Q: The target is a helix-hairpin-helix DNA-binding motif class 1 domain-containing protein from Faecalibaculum, or possibly one domain of it: MKKLIMSTTMLFFFLASWFGRYTPVQLDMSRPDTIQAEIKGEVIRPGVYQIPWNATVQTLAETAGGFTDTADLDAVNLSAVVKDREVVSIRTVPQTQETTVSLSSATLEELTKLPGVGPAIAQRILEYRDTEGFASLEDLMNVKGIGEKTFEKLSPYICL

The starting binder is an antibody Fv: VH: QVQLVQSGAEVKKPGSSVKVSCKASGGYFRNFTISWVRQAPGQGLEWMGWIAVYFGITNYAQKFQGRVIITADESSNTAYMELNSLKSEDTAVYYCAKSTGGVFFPSSGGPLGPFSIWGQGTMVTVSS VL: DIVLTQTPLSLPVSLGDQASISCRSSQSLLHSDGDNYLHWYLQKPGQSPKLLIYKASDRESGVPDRFSGSGSGTDFTLKISRVEAEDLGVYFCSQTLRWDSVTFGAGTKLELK

Co-folded model of the target and the binder:
Amino acid sequence: MKKLIMSTTMLFFFLASWFGRYTPVQLDMSRPDTIQAEIKGEVIRPGVYQIPWNATVQTLAETAGGFTDTADLDAVNLSAVVKDREVVSIRTVPQTQETTVSLSSATLEELTKLPGVGPAIAQRILEYRDTEGFASLEDLMNVKGIGEKTFEKLSPYICL
Amino acid sequence: QVQLVQSGAEVKKPGSSVKVSCKASGGYFRNFTISWVRQAPGQGLEWMGWIAVYFGITNYAQKFQGRVIITADESSNTAYMELNSLKSEDTAVYYCAKSTGGVFFPSSGGPLGPFSIWGQGTMVTVSS
Amino acid sequence: DIVLTQTPLSLPVSLGDQASISCRSSQSLLHSDGDNYLHWYLQKPGQSPKLLIYKASDRESGVPDRFSGSGSGTDFTLKISRVEAEDLGVYFCSQTLRWDSVTFGAGTKLELK
Repeated sequence: MKKLIMSTTMLFFFLASWFGRYTPVQLDMSRPDTIQAEIKGEVIRPGVYQIPWNATVQTLAETAGGFTDTADLDAVNLSAVVKDREVVSIRTVPQTQETTVSLSSATLEELTKLPGVGPAIAQRILEYRDTEGFASLEDLMNVKGIGEKTFEKLSPYICL
Repeated sequence: QVQLVQSGAEVKKPGSSVKVSCKASGGYFRNFTISWVRQAPGQGLEWMGWIAVYFGITNYAQKFQGRVIITADESSNTAYMELNSLKSEDTAVYYCAKSTGGVFFPSSGGPLGPFSIWGQGTMVTVSS
Repeated sequence: DIVLTQTPLSLPVSLGDQASISCRSSQSLLHSDGDNYLHWYLQKPGQSPKLLIYKASDRESGVPDRFSGSGSGTDFTLKISRVEAEDLGVYFCSQTLRWDSVTFGAGTKLELK
């Protein structure tokens, strides 16, 4: 009878829908094992590298052959995790040798580069040098406009 | 412009210790990797170990494990090598040398750079 | 440890000769970074060793171009195209492939005939 055929057909569609509901697609969501990152500047082999997804800046630098002996490591967070497609730049250490200004031989221009020293104070330093001379760095405090607080700021950058 | 200047010659008795210094000038000492290499009279070169100054990490040649201590003092830009339990066969010139390539992380087993700068050497004589 | 075998151990020459020194390694010195970690040093009498050639073929700054290095893997050669009096001394090869093991060859004495 047509009613029996229609009932079995509807049951089949309900069973197919029901079993289709229980046959979920399993997404195989593998996390990427590696990421791509660039390192440049003061490393042995600057370039683009494939590194583990949880790699640190230290790991990236090691892959690049390590840091040069002039790399500014104090400016780098070695433990930071590197992000995919990140660019890590490694700076050179600041040059400290040429920051010292000689009181006995400095020009007006060199003196004005000192912290807290403008053209007027620089001229007074030159005048004191020519009339009294500097026997110690502390003699700078005899110059009008250079007090104890200014001298403390200056003292790392001067020599006799 | 990097220079390494070592301490003077020493005469030691067997069973004693020696500590040789290596003062660096120029460059950025904190980034240095310093090796110690010795040379017995009329013999070849023998690597003893290194220090990566930035991390304070040391590595010693297997022959010297337990007898050698390599240290560095950043405040004085000086590396030290101490050799304990001295024997007559420890009579040698001891060199410090700087590797090219700066700071190493030995966790990966990566290579060292060549020894680009050498100290002048320190003669250590072990005799009774 | 990686053993470095130098040949010859003694190399008598006349000034102006070409000289060739061999260094054979017990293991490949070619790193995955593409470099060979084999270096050449000259030690003149009474002096510290001086770096001549690094990474098999790269000349250190200030080293004359009569010095050249070649080779890869296990076999390496140092050549001096025209020996001068200042080149006399002992030549060492050295490997730094591994962070925990540095070794040297026994040396090759370059001396006048």

How does it sit on the target?

A: A model predicts every structure and binding effect here; none comes from an experiment. H: and L: mark the binder's heavy and light chains, and target residues have no prefix. Numbering runs sequentially along each chain.

In CDR-H1, H:Y28 rests on V93, H:R30 forms a salt bridge with D74, and H:N31 hydrogen-bonds to the backbone of D69 and A71. In CDR-H2, H:Y54 meets L73 and H:F55 meets L78. In CDR-H3, H:K98 pairs with D69, H:V103 touches L73, H:F105 lies against Q58, E62 and F67, and H:S107 hydrogen-bonds to E62. The light chain adds a salt bridge from L:D33 to R45.

Q: Does H:G102L+H:S108G show enhanced affinity over this starting baseline?

A: No, predicted affinity is comparable, so the baseline stays. H:G102 only grazes the F67 to D69 loop, whereas leucine packs against F67 and L73 and makes a backbone hydrogen bond with F67. Position H:108 loses its faint touch on E62. The pose shifts, and H:F104 takes over contacts with E62 and F67 from H:F105, so gains and losses may cancel.

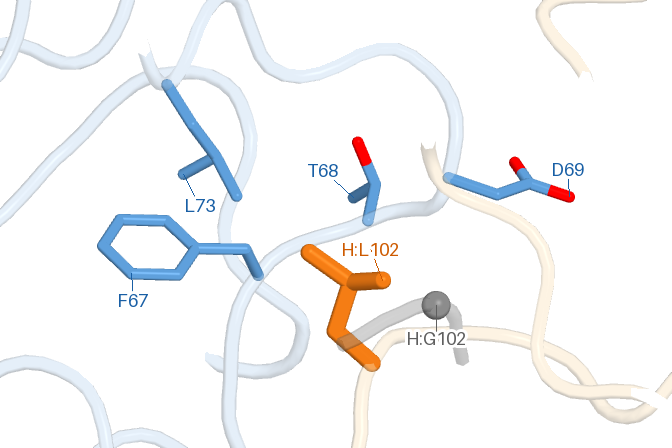
H:G102L beside F67, T68, D69 and L73, with the old side chain gray, the new one orange and target residues blue. Throughout, dashed lines are the polar contacts of just the one model drawn; a bond that most other predictions lack is treated as absent in the text.

Q: Does H:G102S+H:F105M bind the target more tightly than the baseline?

A: Yes, it is predicted to bind more tightly, and it becomes the baseline. The serine hydrogen-bonds to the G65 backbone and sits against G66; a small hydroxyl group plausibly suits this glycine loop. The flexible methionine keeps Q58 and F67 and trades E62 for the hydrophobic L78. In the adjusted pose, H:Y54 bonds to the D74 backbone, H:V103 moves from L73 to F67, and H:S107 switches from E62 to Q58. Neither swap can be credited alone.

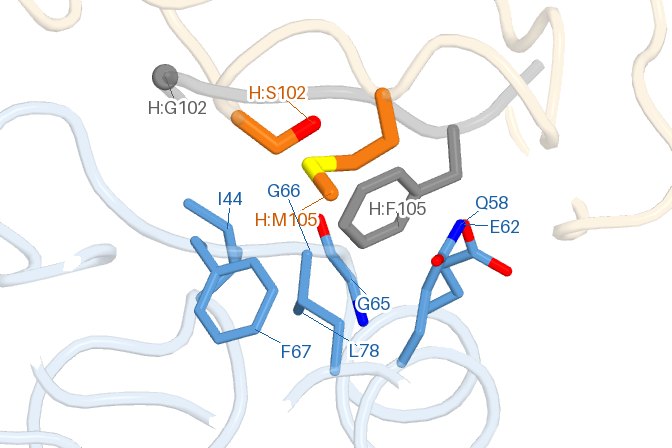
H:G102S and H:F105M among Q58, E62, G65, G66, F67 and L78.

Q: Does H:G27N+H:S102E leave binding unchanged?

A: No, predicted binding goes down sharply. No reliable pose emerges, so only the old contacts offer clues. H:G27 merely brushes E98, while H:S102 fits against G65 and G66, where a long, charged glutamate may be hard to accommodate.

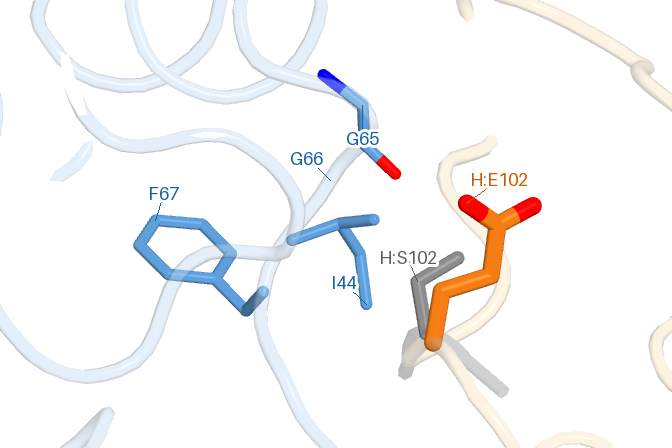
H:S102E with I44, G65, G66 and F67.

Q: Does H:G101Y+H:V103M+H:M105T outperform the baseline?

A: No, it underperforms badly in the prediction. The tyrosine gains packing on I44, but methionine at H:103 touches F67 without the backbone hydrogen bond that valine makes there. The short threonine gives up F67 and L78. As the pose moves, the bonds from H:S102 to G65 and H:Y54 to D74 go too, and a regained L:D33 salt bridge with R45 evidently cannot compensate.

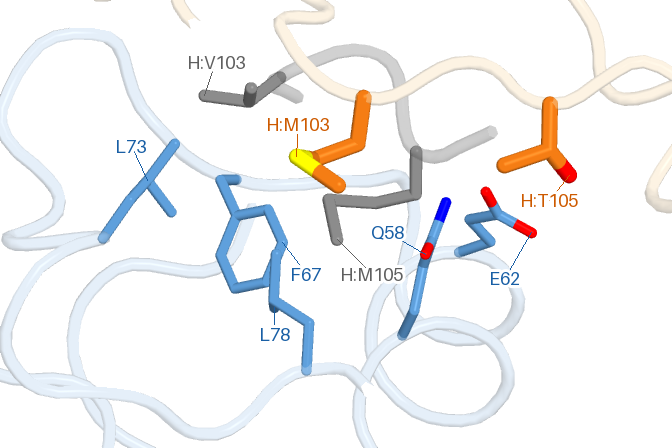
H:V103M and H:M105T near Q58, F67 and L78, with the old binder laid onto the new pose.

Q: Is affinity enhanced by H:Y28V+H:N31M?

A: No, modelled affinity is greatly diminished, and the mutant cannot be placed with confidence. Valine offers V93 less surface than tyrosine does, and methionine lacks the amide with which H:N31 can bond to the D69 and A71 backbone. Either loss could matter.

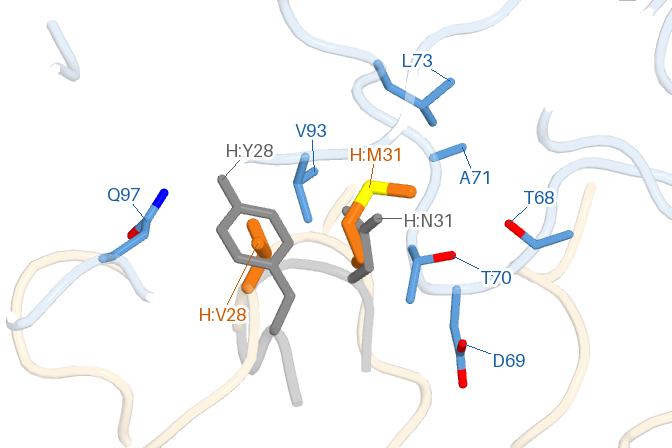
H:Y28V and H:N31M near D69, A71 and V93.

Q: Does H:F32M+H:I57T+H:T100S bind more tightly than the baseline?

A: Yes, computed binding is tighter, and all three swaps join the baseline. These positions, in CDR-H1, CDR-H2 and CDR-H3 respectively, have no lasting contact with the target before or after. The visible gain is that H:S102 now also packs against I44. An indirect effect on loop shape is possible, but the contacts do not really explain the result.

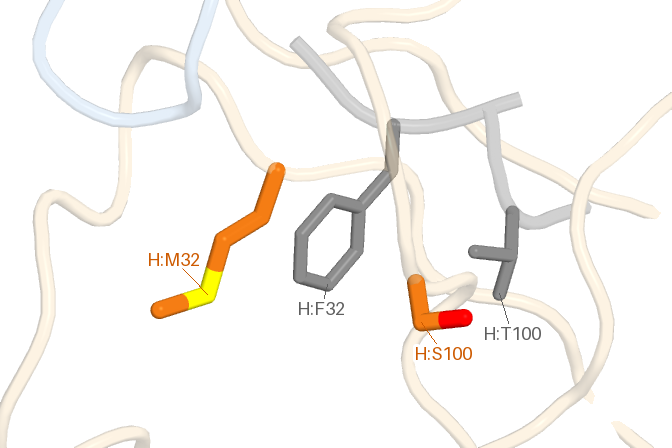
H:F32M and H:T100S, with no target residue close enough to draw.

Q: Is binding unchanged with H:Y28Q+H:S102T+H:S108D?

A: No, it is predicted to fall steeply. Glutamine keeps V93 and adds a backbone bond with D69, while aspartate finds no steady partner. Threonine leaves I44, G65 and G66 to bond with the F67 backbone, and H:V103 loses its hold on F67. H:Y54 also loses its bond to the D74 backbone. The shifted pose seems to buy new contacts at the cost of better ones.

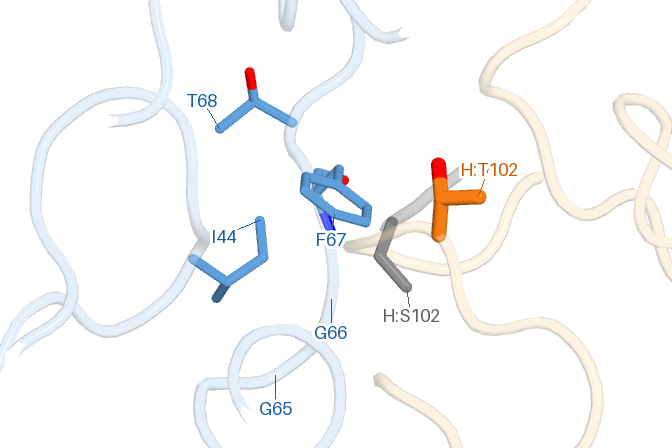
H:S102T beside I44, G65, G66 and F67.

Q: Does H:N31K+H:F55I+H:V103A outperform the baseline at binding?

A: No, it is expected to underperform by a wide margin, with no dependable pose. Lysine puts a long, charged chain where asparagine meets the target's backbone, and alanine leaves less hydrophobic surface for F67. H:F55 only skims L78 in the baseline, making it a less obvious suspect.

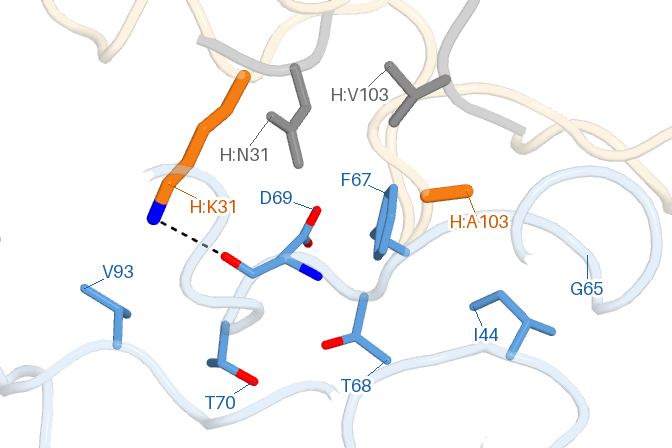
H:N31K and H:V103A near F67, T68, D69 and T70.

Q: Does H:V103M+H:M105E+H:S108K show enhanced affinity?

A: No, predicted affinity is much diminished, and the placement is uncertain. Glutamate would bring a charge to the hydrophobic F67 and L78, which is probably costly. The mutant also replaces the valine on F67 and a serine at the fringe of Q58 and E62, so the blame may be shared.

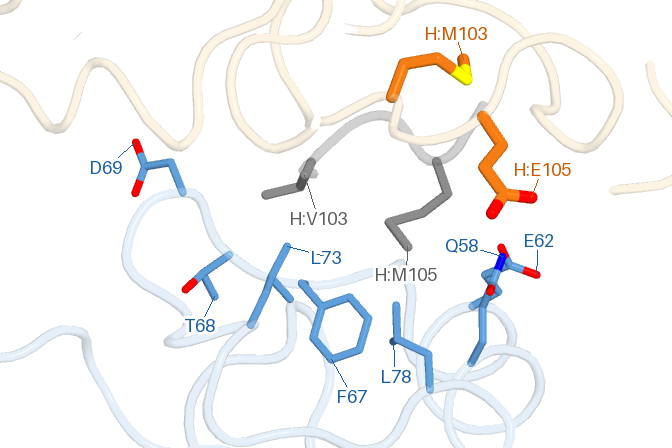
H:V103M and H:M105E near Q58, F67 and L78, with the mutant laid onto the earlier design's pose.

Q: Does H:N31A+H:Y54I+H:F55D hold the target more tightly?

A: No, modelled binding is far weaker, and no trustworthy complex forms. In the baseline, H:Y54 lies against L73 and D74 and hydrogen-bonds to both the backbone and side chain of D74. Isoleucine's side chain cannot make those bonds, nor can alanine's replace those of H:N31. Aspartate also puts a charge near L78.

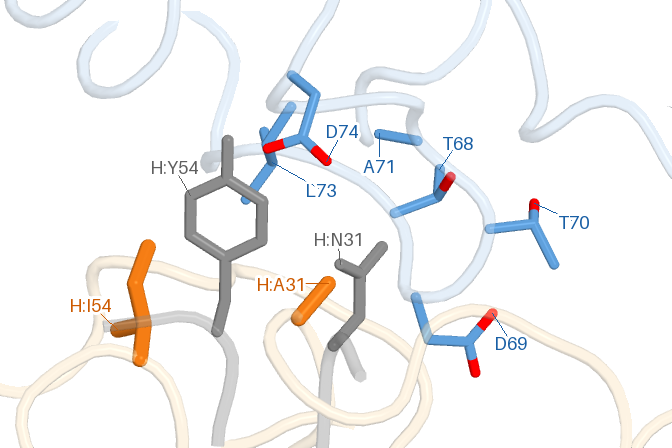
H:N31A and H:Y54I with D69, A71, L73 and D74.

Q: Does H:N31K+H:Y54M+H:S108H leave binding as it is?

A: No, computed binding drops heavily, again without a credible pose. Methionine might still cover L73, but it has no hydroxyl for D74. Lysine looks like a partner for the acidic D69, yet H:N31 bonds to the backbone there, so geometry may count for more than charge. The histidine replaces only a marginal contact.

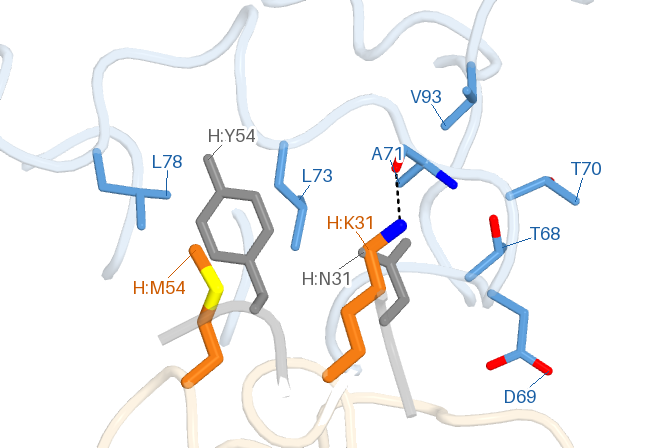
H:N31K and H:Y54M near D69, A71, L73 and L78.

Q: Does H:V103G+H:S108G outperform the baseline?

A: No, it underperforms severely in the model. Glycine at H:103 loses both the packing and the backbone bond with F67. H:F104 moves onto F67, but the shifted pose breaks the bonds between H:Y54 and D74. Since H:S108 hardly engages the target, the valine is the likelier cause; its branched side chain may steady the loop for backbone pairing.

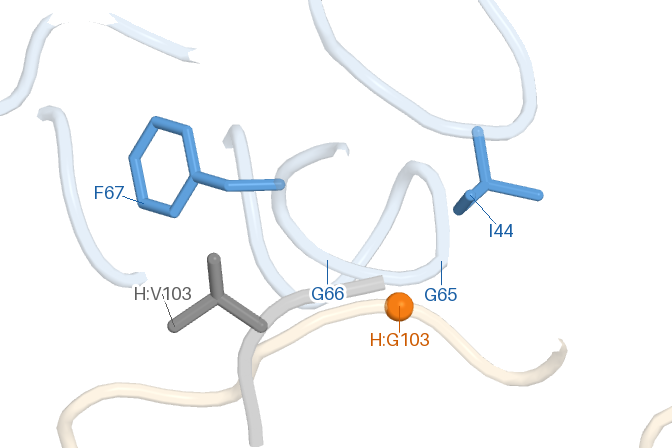
H:V103G beside I44, G65, G66 and F67, with the old binder laid onto the new pose.

Q: Is affinity enhanced in H:Y28S+H:S102T+H:V103S?

A: No, expected affinity is sharply diminished, and the pose is unresolved. The serines remove hydrophobic surface that meets V93 and F67. Threonine keeps a hydroxyl at H:102, but its extra methyl may fit poorly against G65 and G66.

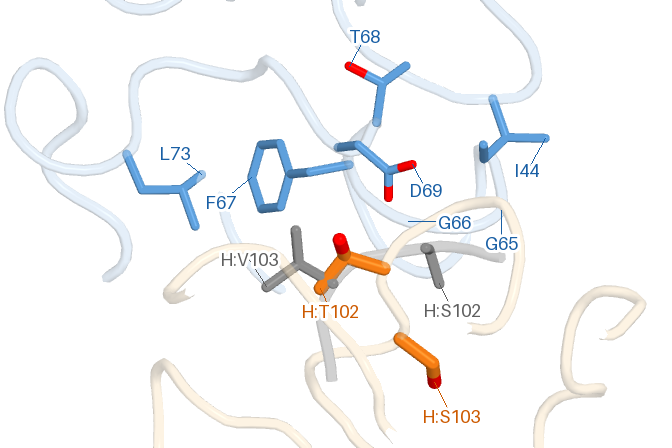
H:S102T and H:V103S with I44, G65, G66 and F67.

Q: Does H:N31Y+H:S102L bind more tightly?

A: No, predicted binding is much weaker, with no convincing placement. Both swaps put bulk where a compact polar residue bonds to the target's backbone. Leucine at H:102 appears harmless in the first mutant, but there it replaces glycine, with no bond to G65 to lose.

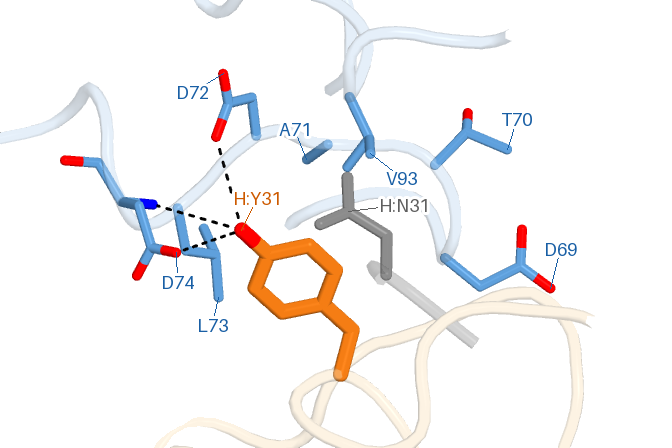
H:N31Y near D69, T70, A71 and L73.

Q: Does H:N31S+H:F55L leave binding unchanged?

A: No, it goes down a long way in the prediction. Serine keeps the bond to the D69 backbone but loses A71, perhaps for lack of reach. Leucine packs more firmly on L78, yet the pose shifts and H:Y54 loses its hydrogen bonds to D74. Even conservative swaps seem able to upset this polar network.

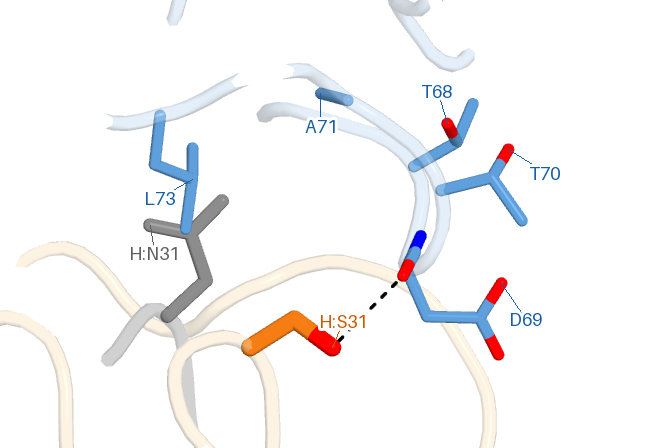
H:N31S beside T68, D69, T70 and A71.

Q: Does H:Y28W+H:Y54N+H:S102H outperform the baseline?

A: No, it is predicted to underperform greatly. Tryptophan preserves the V93 contact, but the shorter asparagine scarcely reaches L73 and D74. Histidine keeps I44 while losing G66 and the bond to G65. The losses at H:54 and H:102 are the likely causes.

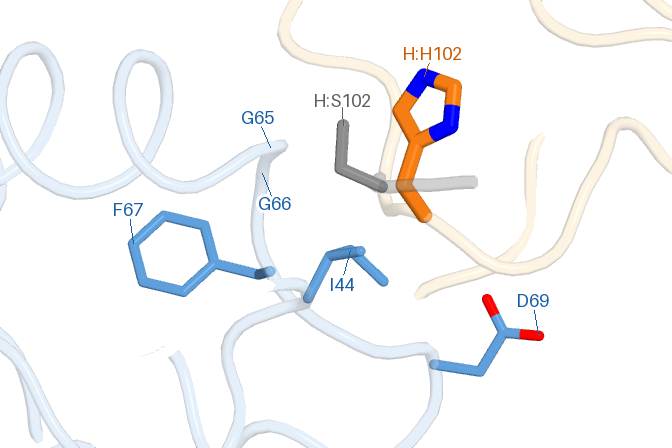
H:S102H with I44, G65, G66 and F67.

Q: Which design is best overall?

A: It carries H:F32M+H:I57T+H:T100S+H:G102S+H:F105M and is predicted to bind far better than the start, with moderate confidence in its interface: VH: QVQLVQSGAEVKKPGSSVKVSCKASGGYFRNMTISWVRQAPGQGLEWMGWIAVYFGTTNYAQKFQGRVIITADESSNTAYMELNSLKSEDTAVYYCAKSSGSVFMPSSGGPLGPFSIWGQGTMVTVSS VL: DIVLTQTPLSLPVSLGDQASISCRSSQSLLHSDGDNYLHWYLQKPGQSPKLLIYKASDRESGVPDRFSGSGSGTDFTLKISRVEAEDLGVYFCSQTLRWDSVTFGAGTKLELK

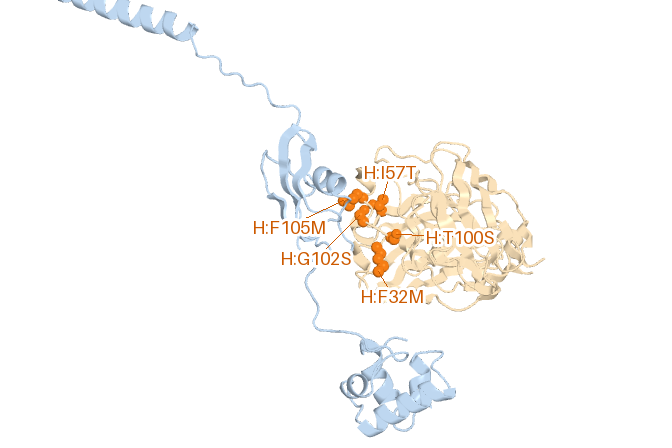
The whole final complex, with the target pale blue, the binder pale orange and side chains that differ from the start as orange spheres.

Q: What does this target want from a binder?

A: The predictions favor heavy-chain loops that hydrogen-bond to the target's backbone between G65 and D74. That means a small serine at H:102 for G65, valine at H:103 pairing its backbone with F67, asparagine at H:31 spanning D69 and A71, and tyrosine at H:54 reaching D74. Around these, they favor a flexible hydrophobic methionine at H:105 against F67 and L78, and retain H:Y28 on V93, H:R30 paired with D74, and H:S107 bonded to Q58. The swaps at H:32, H:57 and H:100 help as a group without steady contacts of their own.

They argue against enlarging H:S102, replacing H:N31, H:Y54 or H:V103, and making H:105 short and polar or charged. Every mutant combines swaps, so each of these preferences is an inference. Across them, new contacts elsewhere repeatedly fail to rescue predicted binding once the hydrogen bonds to that stretch of backbone are disturbed.